# A minibinder against a Streptomyces RelE/ParE family toxin

The target was a type II toxin-antitoxin system RelE/ParE family toxin from Streptomyces.

Target sequence: MSFDDLWVWEYVFHAEDEISYSRLVRDEVKDIADQLVEMANLGIDPAELGEPTSGTARRHDLPCGGWFTTQSLPYSRPPLLAVVEVVPPFHPL

Starting binder sequence: MSSKEDFYKEFERLVKKGRISEKDRGTFQRLMKLLEEVEGDEEAAMKVETVIYFLLRAIERKLSQ

The two are predicted to dock like this:
């Protein structure tokens, strides 16, 4: 496996500017996204992980009660698991 | 669909609305380039367009704060 074949994840938007994201929410997203990328690097298709949505994106519940959405882009270099949306829980923790 | 024109129009509207970070501008440019590279593959194009759509919405939310 070459370096170019390793999946990475990124927020699509500038996450550090999102004042509504608590550190807990950001830590939970990172923990799950890191695991999804690790599974992708083991050959599991990330487009099949998480809960289905109406489109091609996938939803992942957070322990804190929020959720986030990913879109798999194997066409990117490196292959990218894009975090396209983060929805924190209704009440801050 | 003429999604590339629509995305550039929407991005220009957002540029006029307020300041867009260099990181978000760069991400938009990367995604538009990727869309061109996959434009012959409808399923791939739809997935890239989904990401661009979410990016533009996220930028708009930040500009409206």
């Amino acid at each position: 496996m070459s370096f170019d074949d390793l999946w990475v994840w990124e927020y699509v938007f500038h996450a550090e500017d999102e004042i509504s994201y608590s550190r807990l929410v950001r830590d939970e997203v990172k923990d799950i996204a890191d695991q999804l990328v690790e599974m992708a690097n083991l050959g599991i298709d990330p487009a099949e992980l998480g809960e289905p949505t109406s489109g091609t994106a996938r939803r992942h519940d957070l322990p804190c009660g929020g959720w986030f959405t990913t879109q798999s882009l194997p066409y990117s270099r490196p292959p990218l698991l894009a975090v396209v949306e983060v929805v924190p829980p209704f009440h801050p923790l | 669909m003429s999604s590339k024109e629509d995305f550039y129009k929407e991005f220009e509207r957002l540029v006029k609305k307020g300041r867009i970070s260099e990181k978000d501008r760069g991400t938009f440019q990367r995604l538009m380039k990727l869309l061109e590279e996959v434009e012959g593959d409808e399923e791939a194009a739809m997935k890239v367009e989904t990401v661009i759509y979410f990016l533009l919405r996220a930028i708009e939310r930040k500009l409206s704060q």

All structures and binding effects described here were predicted by computation, and none was measured in a laboratory.

## The target's Val12 patch and Tyr75 loop

Round 1 paired p.Ala44Val with p.Val51Ala, both in the binder's third helix. Ala44 had rested against target Tyr75, and Val51 had sat among target Val12, Gln71, Leu73, Ala82 and Val84. Under these edits, predicted affinity fell sharply from that of the starting design, which remained the running best. No reliable bound arrangement emerged. Alanine may have underfilled a largely hydrophobic patch, or valine may have crowded target Tyr75.

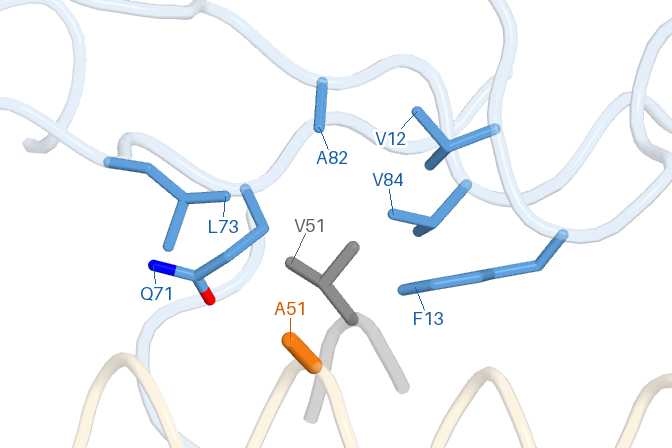
Close-up of p.Val51Ala, with the old side chain in gray, the new one in orange, and target residues including Val12, Leu73, Ala82 and Val84 in blue. In every panel, a dashed line is a polar contact in that particular model; the text follows the consensus of the predictions, so the two can differ.

Round 2 combined p.Arg30His in the second helix with p.Leu55Glu in the third. Arg30 had formed a salt bridge with target Glu10, and Leu55 had lain against target Val12 and Phe13. The edits yielded a binder predicted to grip the target far less firmly than the running best. It could not be placed with confidence. A carboxylate facing nonpolar side chains was a plausible cost, as was histidine's shorter reach.

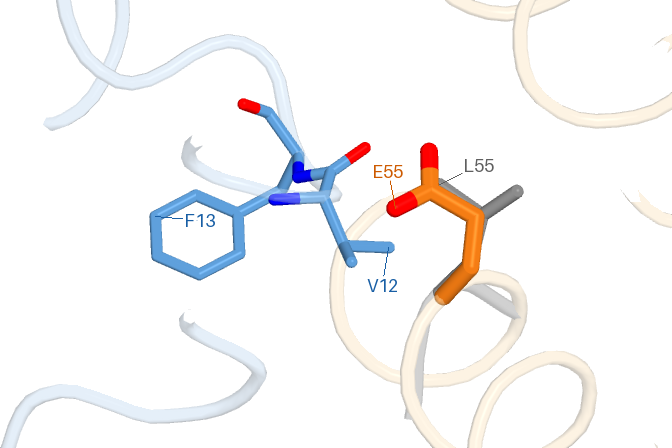
The p.Leu55Glu edit beside target Val12 and Phe13, with the variant overlaid on the earlier design's pose.

Round 3 made p.Arg30Lys, p.Leu34Met and p.Val51Ser. Arg30 had paired with target Glu10, Leu34 had contacted target Tyr75 and Ser76, and Val51 had filled the patch around target Val12 and Leu73. The variant's modelled engagement with the target faded markedly, and its position became uncertain. Lysine kept the charge and methionine stayed hydrophobic, so the small, polar serine was the likeliest culprit, although it was not tested alone.

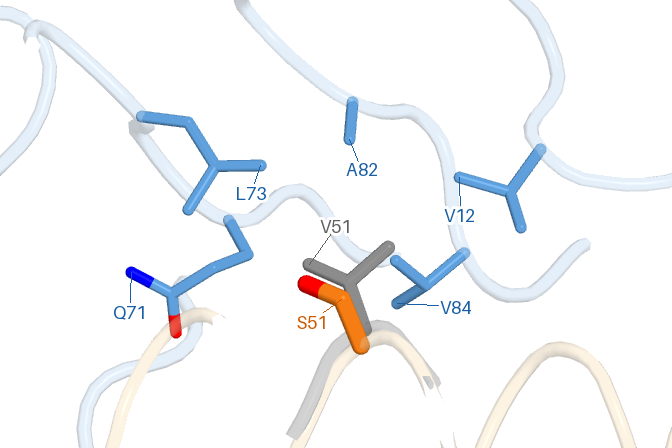
The p.Val51Ser edit among target Val12, Gln71, Leu73, Ala82 and Val84, overlaid on the earlier pose.

Round 4 brought p.Lys23Arg, p.Leu34Ala and p.Val38Ile to the second helix. Lys23 had leaned on target His14, Leu34 on target Tyr75 and Ser76, and Val38 on the same tyrosine. Introduced into this binder, the edits were a large setback for predicted binding. No trustworthy complex was available to inspect, but shrinking one side chain and enlarging its neighbour may have spoiled the fit around target Tyr75.

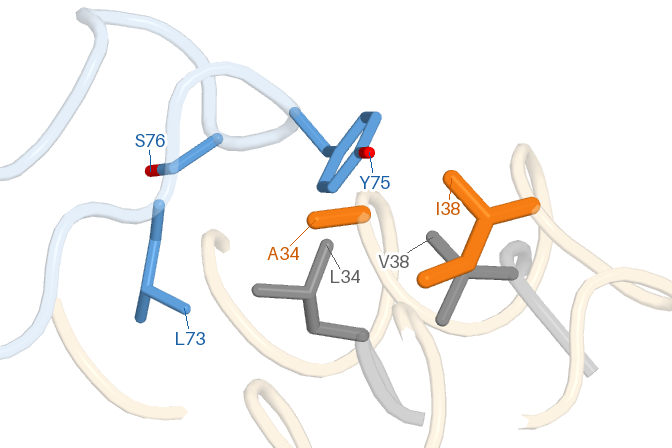
The p.Leu34Ala and p.Val38Ile edits with target Leu73, Tyr75 and Ser76.

Round 5 joined p.Arg30His to p.Leu55Met, replacing the partner of target Glu10 and the leucine that covered target Val12 and Phe13. The mutant was expected to bind much less avidly than the running best. Binder His30 made no salt bridge and only grazed target Ser76, while Met55 reached target Val12 but not Phe13. Either change could have contributed.

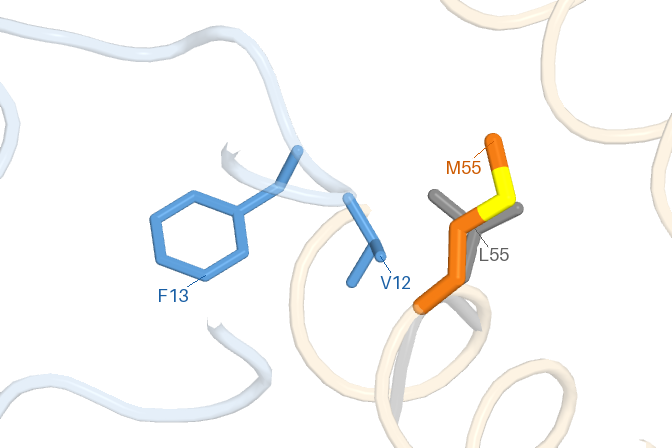
The p.Leu55Met edit with target Val12 and Phe13.

Round 6 tried p.Ala44Leu and p.Lys47Trp. Ala44 had touched target Tyr75, and Lys47 had run along target Thr56, Gln71 and Tyr75. The model indicated severely impaired binding, with no dependable placement of the binder. Two larger side chains, one helical turn apart, may have been too much for the space beside target Tyr75.

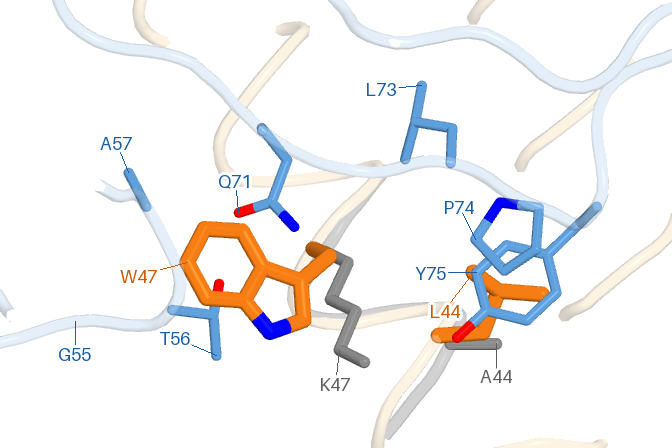
The p.Lys47Trp and p.Ala44Leu edits near target Thr56, Gln71 and Tyr75, overlaid on the earlier pose.

## The target's His14 edge and Gln71–Ser76 segment

Round 7 introduced p.Lys23His and p.Asp41Asn. Lys23 had rested on target His14, while Asp41, in a binder loop, had no lasting contact with the target. Under these edits, predicted affinity went up, and the variant became the running best. Binder His23 still lay against target His14, and Asn41 still had no steady partner, so the contacts did not explain the gain. A ring may have fitted target His14 better, or losing a negative charge may have helped against this acidic target.

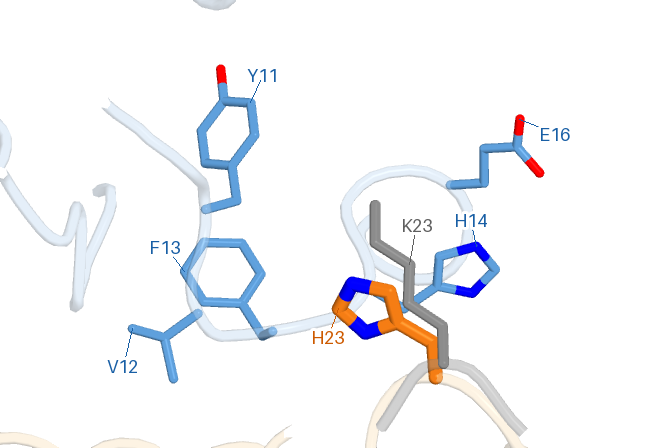
The p.Lys23His edit with target Val12, Phe13 and His14.

Round 8 tested p.Leu34His with p.Arg57Lys. Leu34 had contacted target Tyr75 and Ser76, and Arg57, in the third helix, had just brushed target Glu85. The pair yielded a binder computed to hold the target far less firmly than the running best. His34 kept only target Ser76, and Lys57 had no steady partner. Elsewhere, binder Val38 lost target Tyr75 and binder Thr50 gained target Gln71. These shifts did not reveal which edit was responsible.

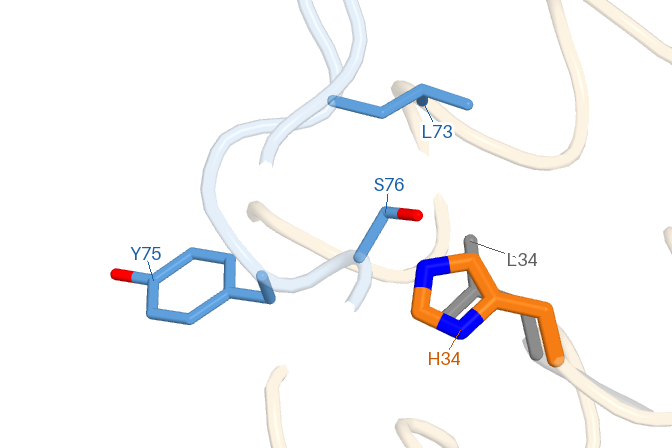
The p.Leu34His edit with target Leu73, Tyr75 and Ser76.

Round 9 made p.Arg25Lys and p.Lys47Leu. Arg25, in the second helix, had no regular target contact, whereas Lys47 had spanned target Thr56, Gln71 and Tyr75. The variant's predicted engagement weakened greatly. Leu47 retained only target Thr56, binder Leu34 lost target Tyr75, and binder Phe54 lost target Glu85. The shorter, branched leucine may have been unable to follow lysine's path across the surface.

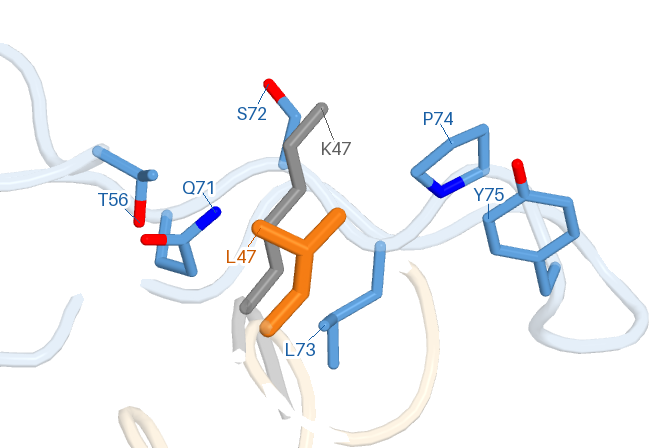
The p.Lys47Leu edit with target Thr56, Gln71 and Tyr75.

Round 10 combined p.Leu34His, p.Ala45Val and p.Lys47Met. Leu34 had met target Tyr75 and Ser76, Ala45 in the third helix had no steady partner, and Lys47 had met target Thr56, Gln71 and Tyr75. Introduced together, the edits were an improvement for predicted binding, and all three were carried forward. Met47 lay against target Gln71 and Pro74, His34 touched target Ser76, and Val45 stayed out of the interface. Binder Thr50 gained target Gln71, although Arg30 lost its salt bridge to target Glu10 and Val38 lost target Tyr75. Flexible, unbranched methionine may have suited this surface, but no edit was isolated. The contrast with round 8 showed that a design carrying His34 could go either way, depending on the accompanying edits.

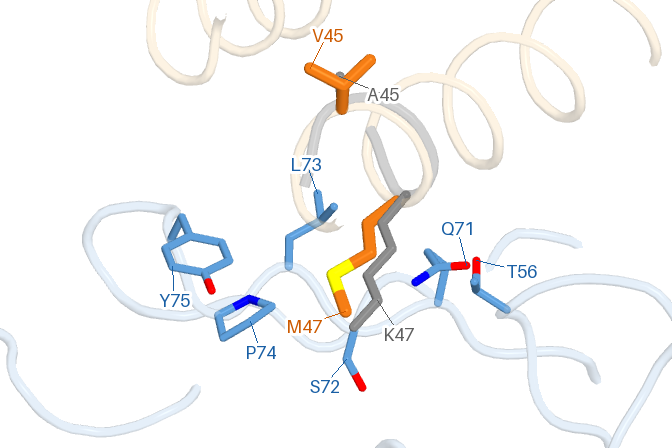
The p.Lys47Met and p.Ala45Val edits with target Gln71, Pro74 and Tyr75.

## The target's Phe13 loop and its surroundings

Round 11 applied p.Asp24Glu, p.Thr50Asp and p.Leu55Lys. In the running best, Asp24 had lightly touched target Phe13 and His14, Thr50 had contacted target Gln71, and Leu55 had covered target Val12. The mutant was predicted to bind far less avidly, and no convincing complex formed. New charges at binder positions 50 and 55, close to the hydrophobic centre, were probably costly to bury.

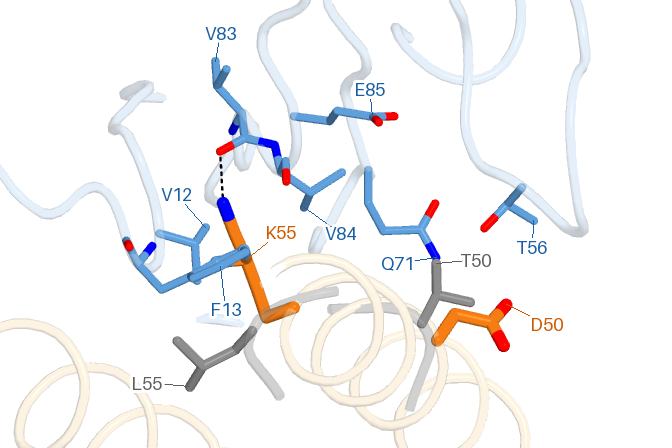
The p.Leu55Lys and p.Thr50Asp edits with target Val12, Phe13, Gln71 and Val84.

Round 12 placed p.Glu43Lys and p.Ala58Arg in the third helix. Glu43 had skimmed target Tyr75, and Ala58 had skimmed target Phe13. The model reported strongly impaired binding. Lys43 still grazed the tyrosine, while Arg58 lay on target Phe13, formed a salt bridge with target Glu18 and hydrogen-bonded to target Tyr21. However, binder Val51 lost target Ala82. The new contacts may have come at the expense of the central fit, or the charge reversal at position 43 may have hurt.

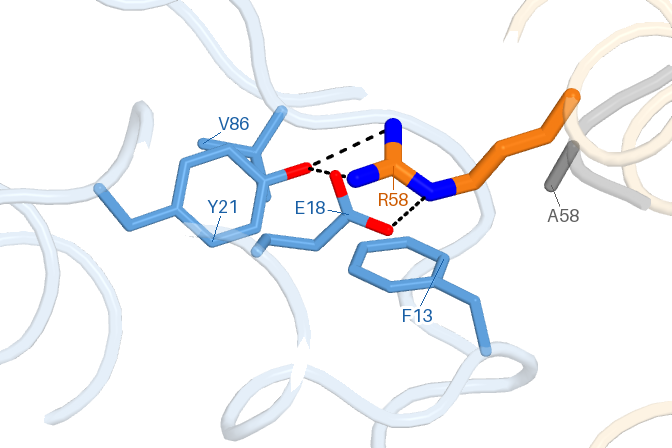
The p.Ala58Arg edit with target Phe13, Glu18 and Tyr21.

Round 13 paired p.Ser21Thr with p.Glu43Pro. Ser21, in a binder loop, had no consistent target contact, and Glu43 had only just reached target Tyr75. Under these edits, computed affinity went down. Thr21 brushed target His14, and Pro43 made no steady contact. Proline may have altered the start of the third helix, besides removing a possible hydrogen-bond partner for the tyrosine.

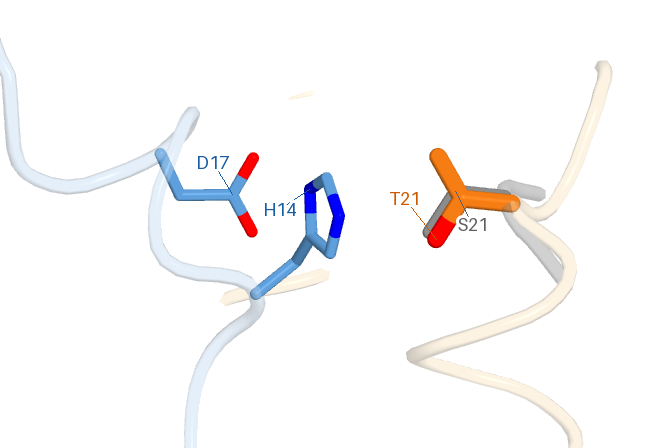
The p.Ser21Thr edit with target His14 and Asp17.

Round 14 made p.Asp24Tyr and p.Thr27Met in the second helix. Asp24 had made glancing contact with target Phe13 and His14, as had Thr27 with target Val12. The edits yielded a binder predicted to grip the target more firmly, and it became the running best. Tyr24 settled against target Phe13 and His14 and hydrogen-bonded to the latter's backbone, while Met27 covered target Val12. Binder His23 gained hydrogen bonds to the backbone of target Val12 and Phe13, and Arg30 regained its salt bridge with target Glu10. The larger side chains probably filled a loosely packed region, though their separate contributions were unknown.

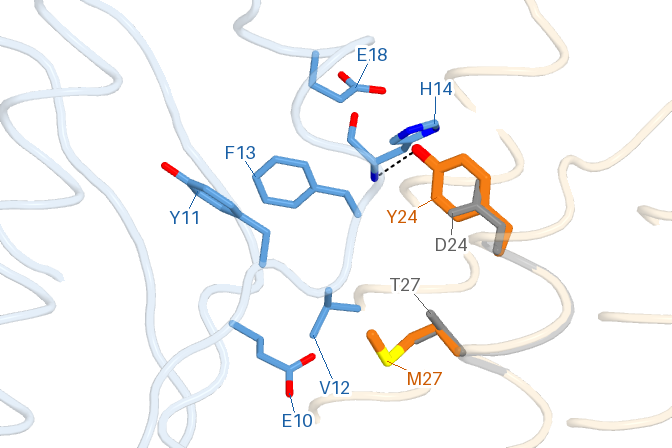
The p.Asp24Tyr and p.Thr27Met edits with target Glu10, Val12, Phe13 and His14.

## Target Glu10 and the rim of the interface

Round 15 tested p.Arg30Leu and p.Arg57Phe. Arg30 had bridged to target Glu10, and Arg57 had grazed target Glu85. The variant's modelled engagement dropped steeply. Neither new side chain found a steady partner, and binder His34 lost a contact it had by then made with target Tyr75, although binder His23 gained a hydrogen bond to the backbone of target His14. Nonpolar residues were probably poor substitutes for positive charges near the target's glutamates.

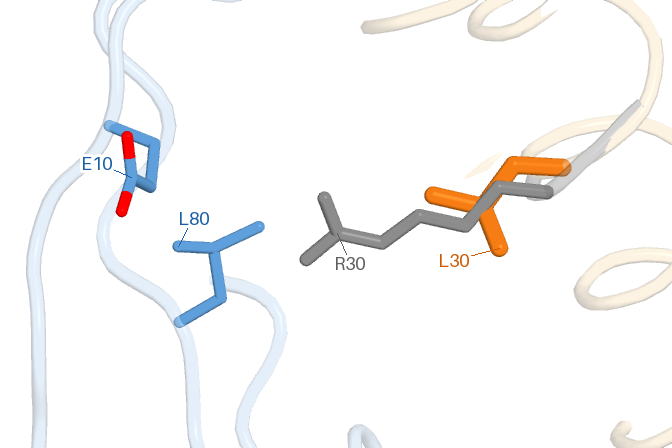
The p.Arg30Leu edit with target Glu10 and Leu80.

Round 16 combined p.Tyr24Val, p.Arg30Asn and p.Thr50Tyr. Tyr24 had engaged target Phe13 and His14, Arg30 target Glu10, and Thr50 target Gln71. In this binder, the edits were a major setback for predicted binding and left no credible bound structure. Valine and asparagine may have been too short to keep the old contacts, and tyrosine too bulky for position 50.

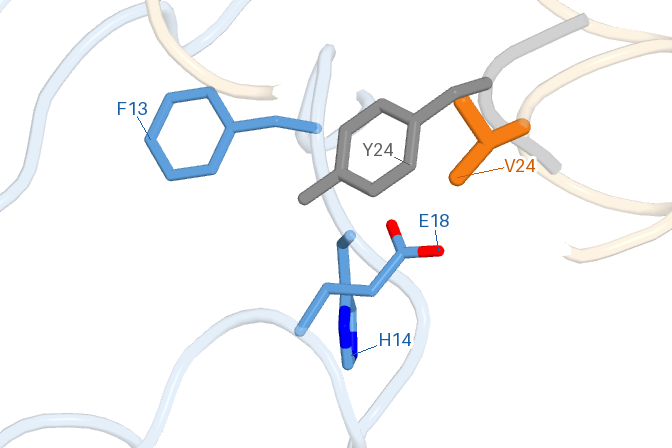
The p.Tyr24Val edit with target Phe13, His14 and Glu18.

Round 17 introduced p.His34Val, p.Asn41Tyr and p.Thr50Met. His34 had rested on target Tyr75 and Ser76, Asn41 had brushed that tyrosine, and Thr50 had met target Gln71. The mutant was expected to bind much less avidly than the running best. Its placement was too uncertain to show why, though added bulk at binder position 41 or 50 was one possibility.

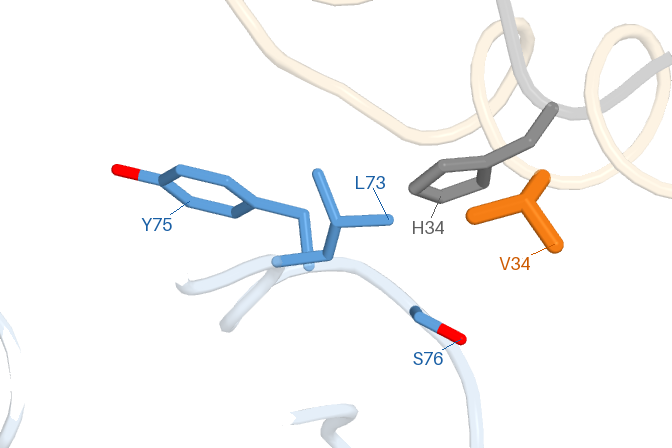
The p.His34Val edit near target Leu73, Tyr75 and Ser76, overlaid on the earlier pose.

Round 18 made p.Met46Ala and p.Ala58Ser in the third helix. Met46 had no lasting target contact, and Ala58 had lightly touched target Phe13 and Glu18. The model showed essentially unaltered binding, and the running best was retained. Ala46 stayed out of the interface, while Ser58 skimmed target Phe13 and Val84. Both positions seemed peripheral enough to tolerate these small side chains.

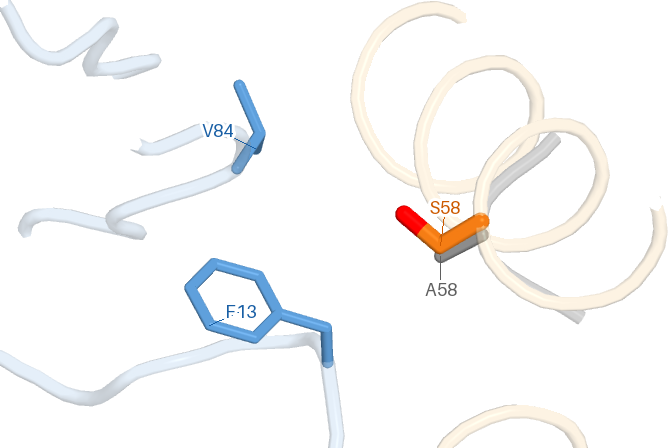
The p.Ala58Ser edit with target Phe13 and Val84.

Round 19 paired p.Asn41Met with p.Ala44Trp. Asn41 had grazed target Tyr75, and Ala44 had sat directly against it. Under these edits, predicted affinity went down sharply, and the binder had no well-defined position. Tryptophan probably could not fit where a methyl group had met the tyrosine ring, although the methionine may also have mattered.

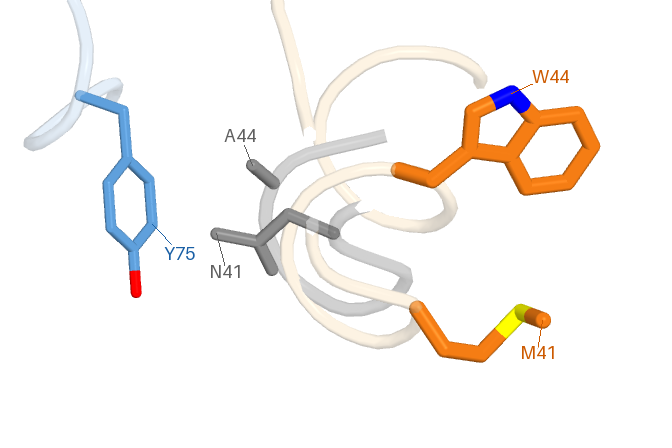
The p.Ala44Trp and p.Asn41Met edits beside target Tyr75, overlaid on the earlier pose.

## The whole interface

The best design overall came from round 14 and was predicted to bind far better than the starting design, with a confidently modelled interface. It carried p.Lys23His, p.Asp24Tyr, p.Thr27Met, p.Leu34His, p.Asp41Asn, p.Ala45Val and p.Lys47Met.

Final binder sequence: MSSKEDFYKEFERLVKKGRISEHYRGMFQRLMKHLEEVEGNEEAVMMVETVIYFLLRAIERKLSQ

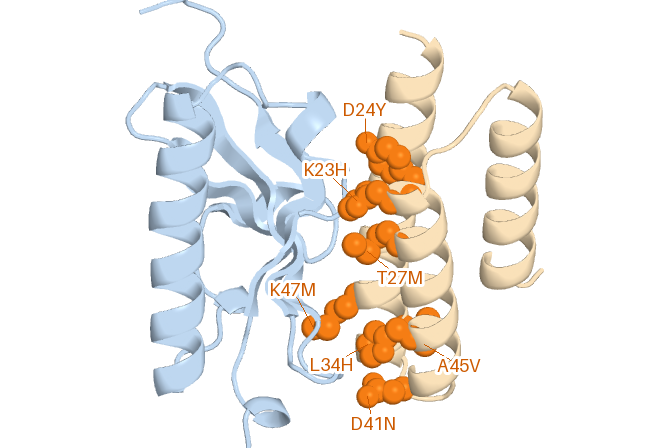
The final complex, with the target in pale blue, the binder in pale orange, and side chains that differ from the start as orange spheres.

The predictions favored a hydrophobic centre, with binder Val51 among target Val12, Gln71, Leu73, Ala82 and Val84, Leu55 and Met27 on target Val12, and Phe54 on target Val84 and Glu85. Along the target's Val12–His14 loop, they favored rings able both to pack and to hydrogen-bond to backbone, as binder His23 and Tyr24 did. Along the target's Gln71–Ser76 segment, they favored a small Ala44, a compact Thr50 and a flexible Met47 on the binder, accompanied by His34 and a hydrogen bond from Glu43 to target Tyr75. At the rim, binder Arg30 and Lys62 supplied positive charges for target Glu10 and Asp17.

Because edits always came in groups, the warnings for single positions remained inferences. The predictions favored designs that avoided shrinking binder Val51, enlarging Ala44 or Thr50, placing charge at position 50 or 55, or replacing Arg30. They favored added bulk where it filled loose space beside the target's Val12–His14 loop while leaving the central packing intact.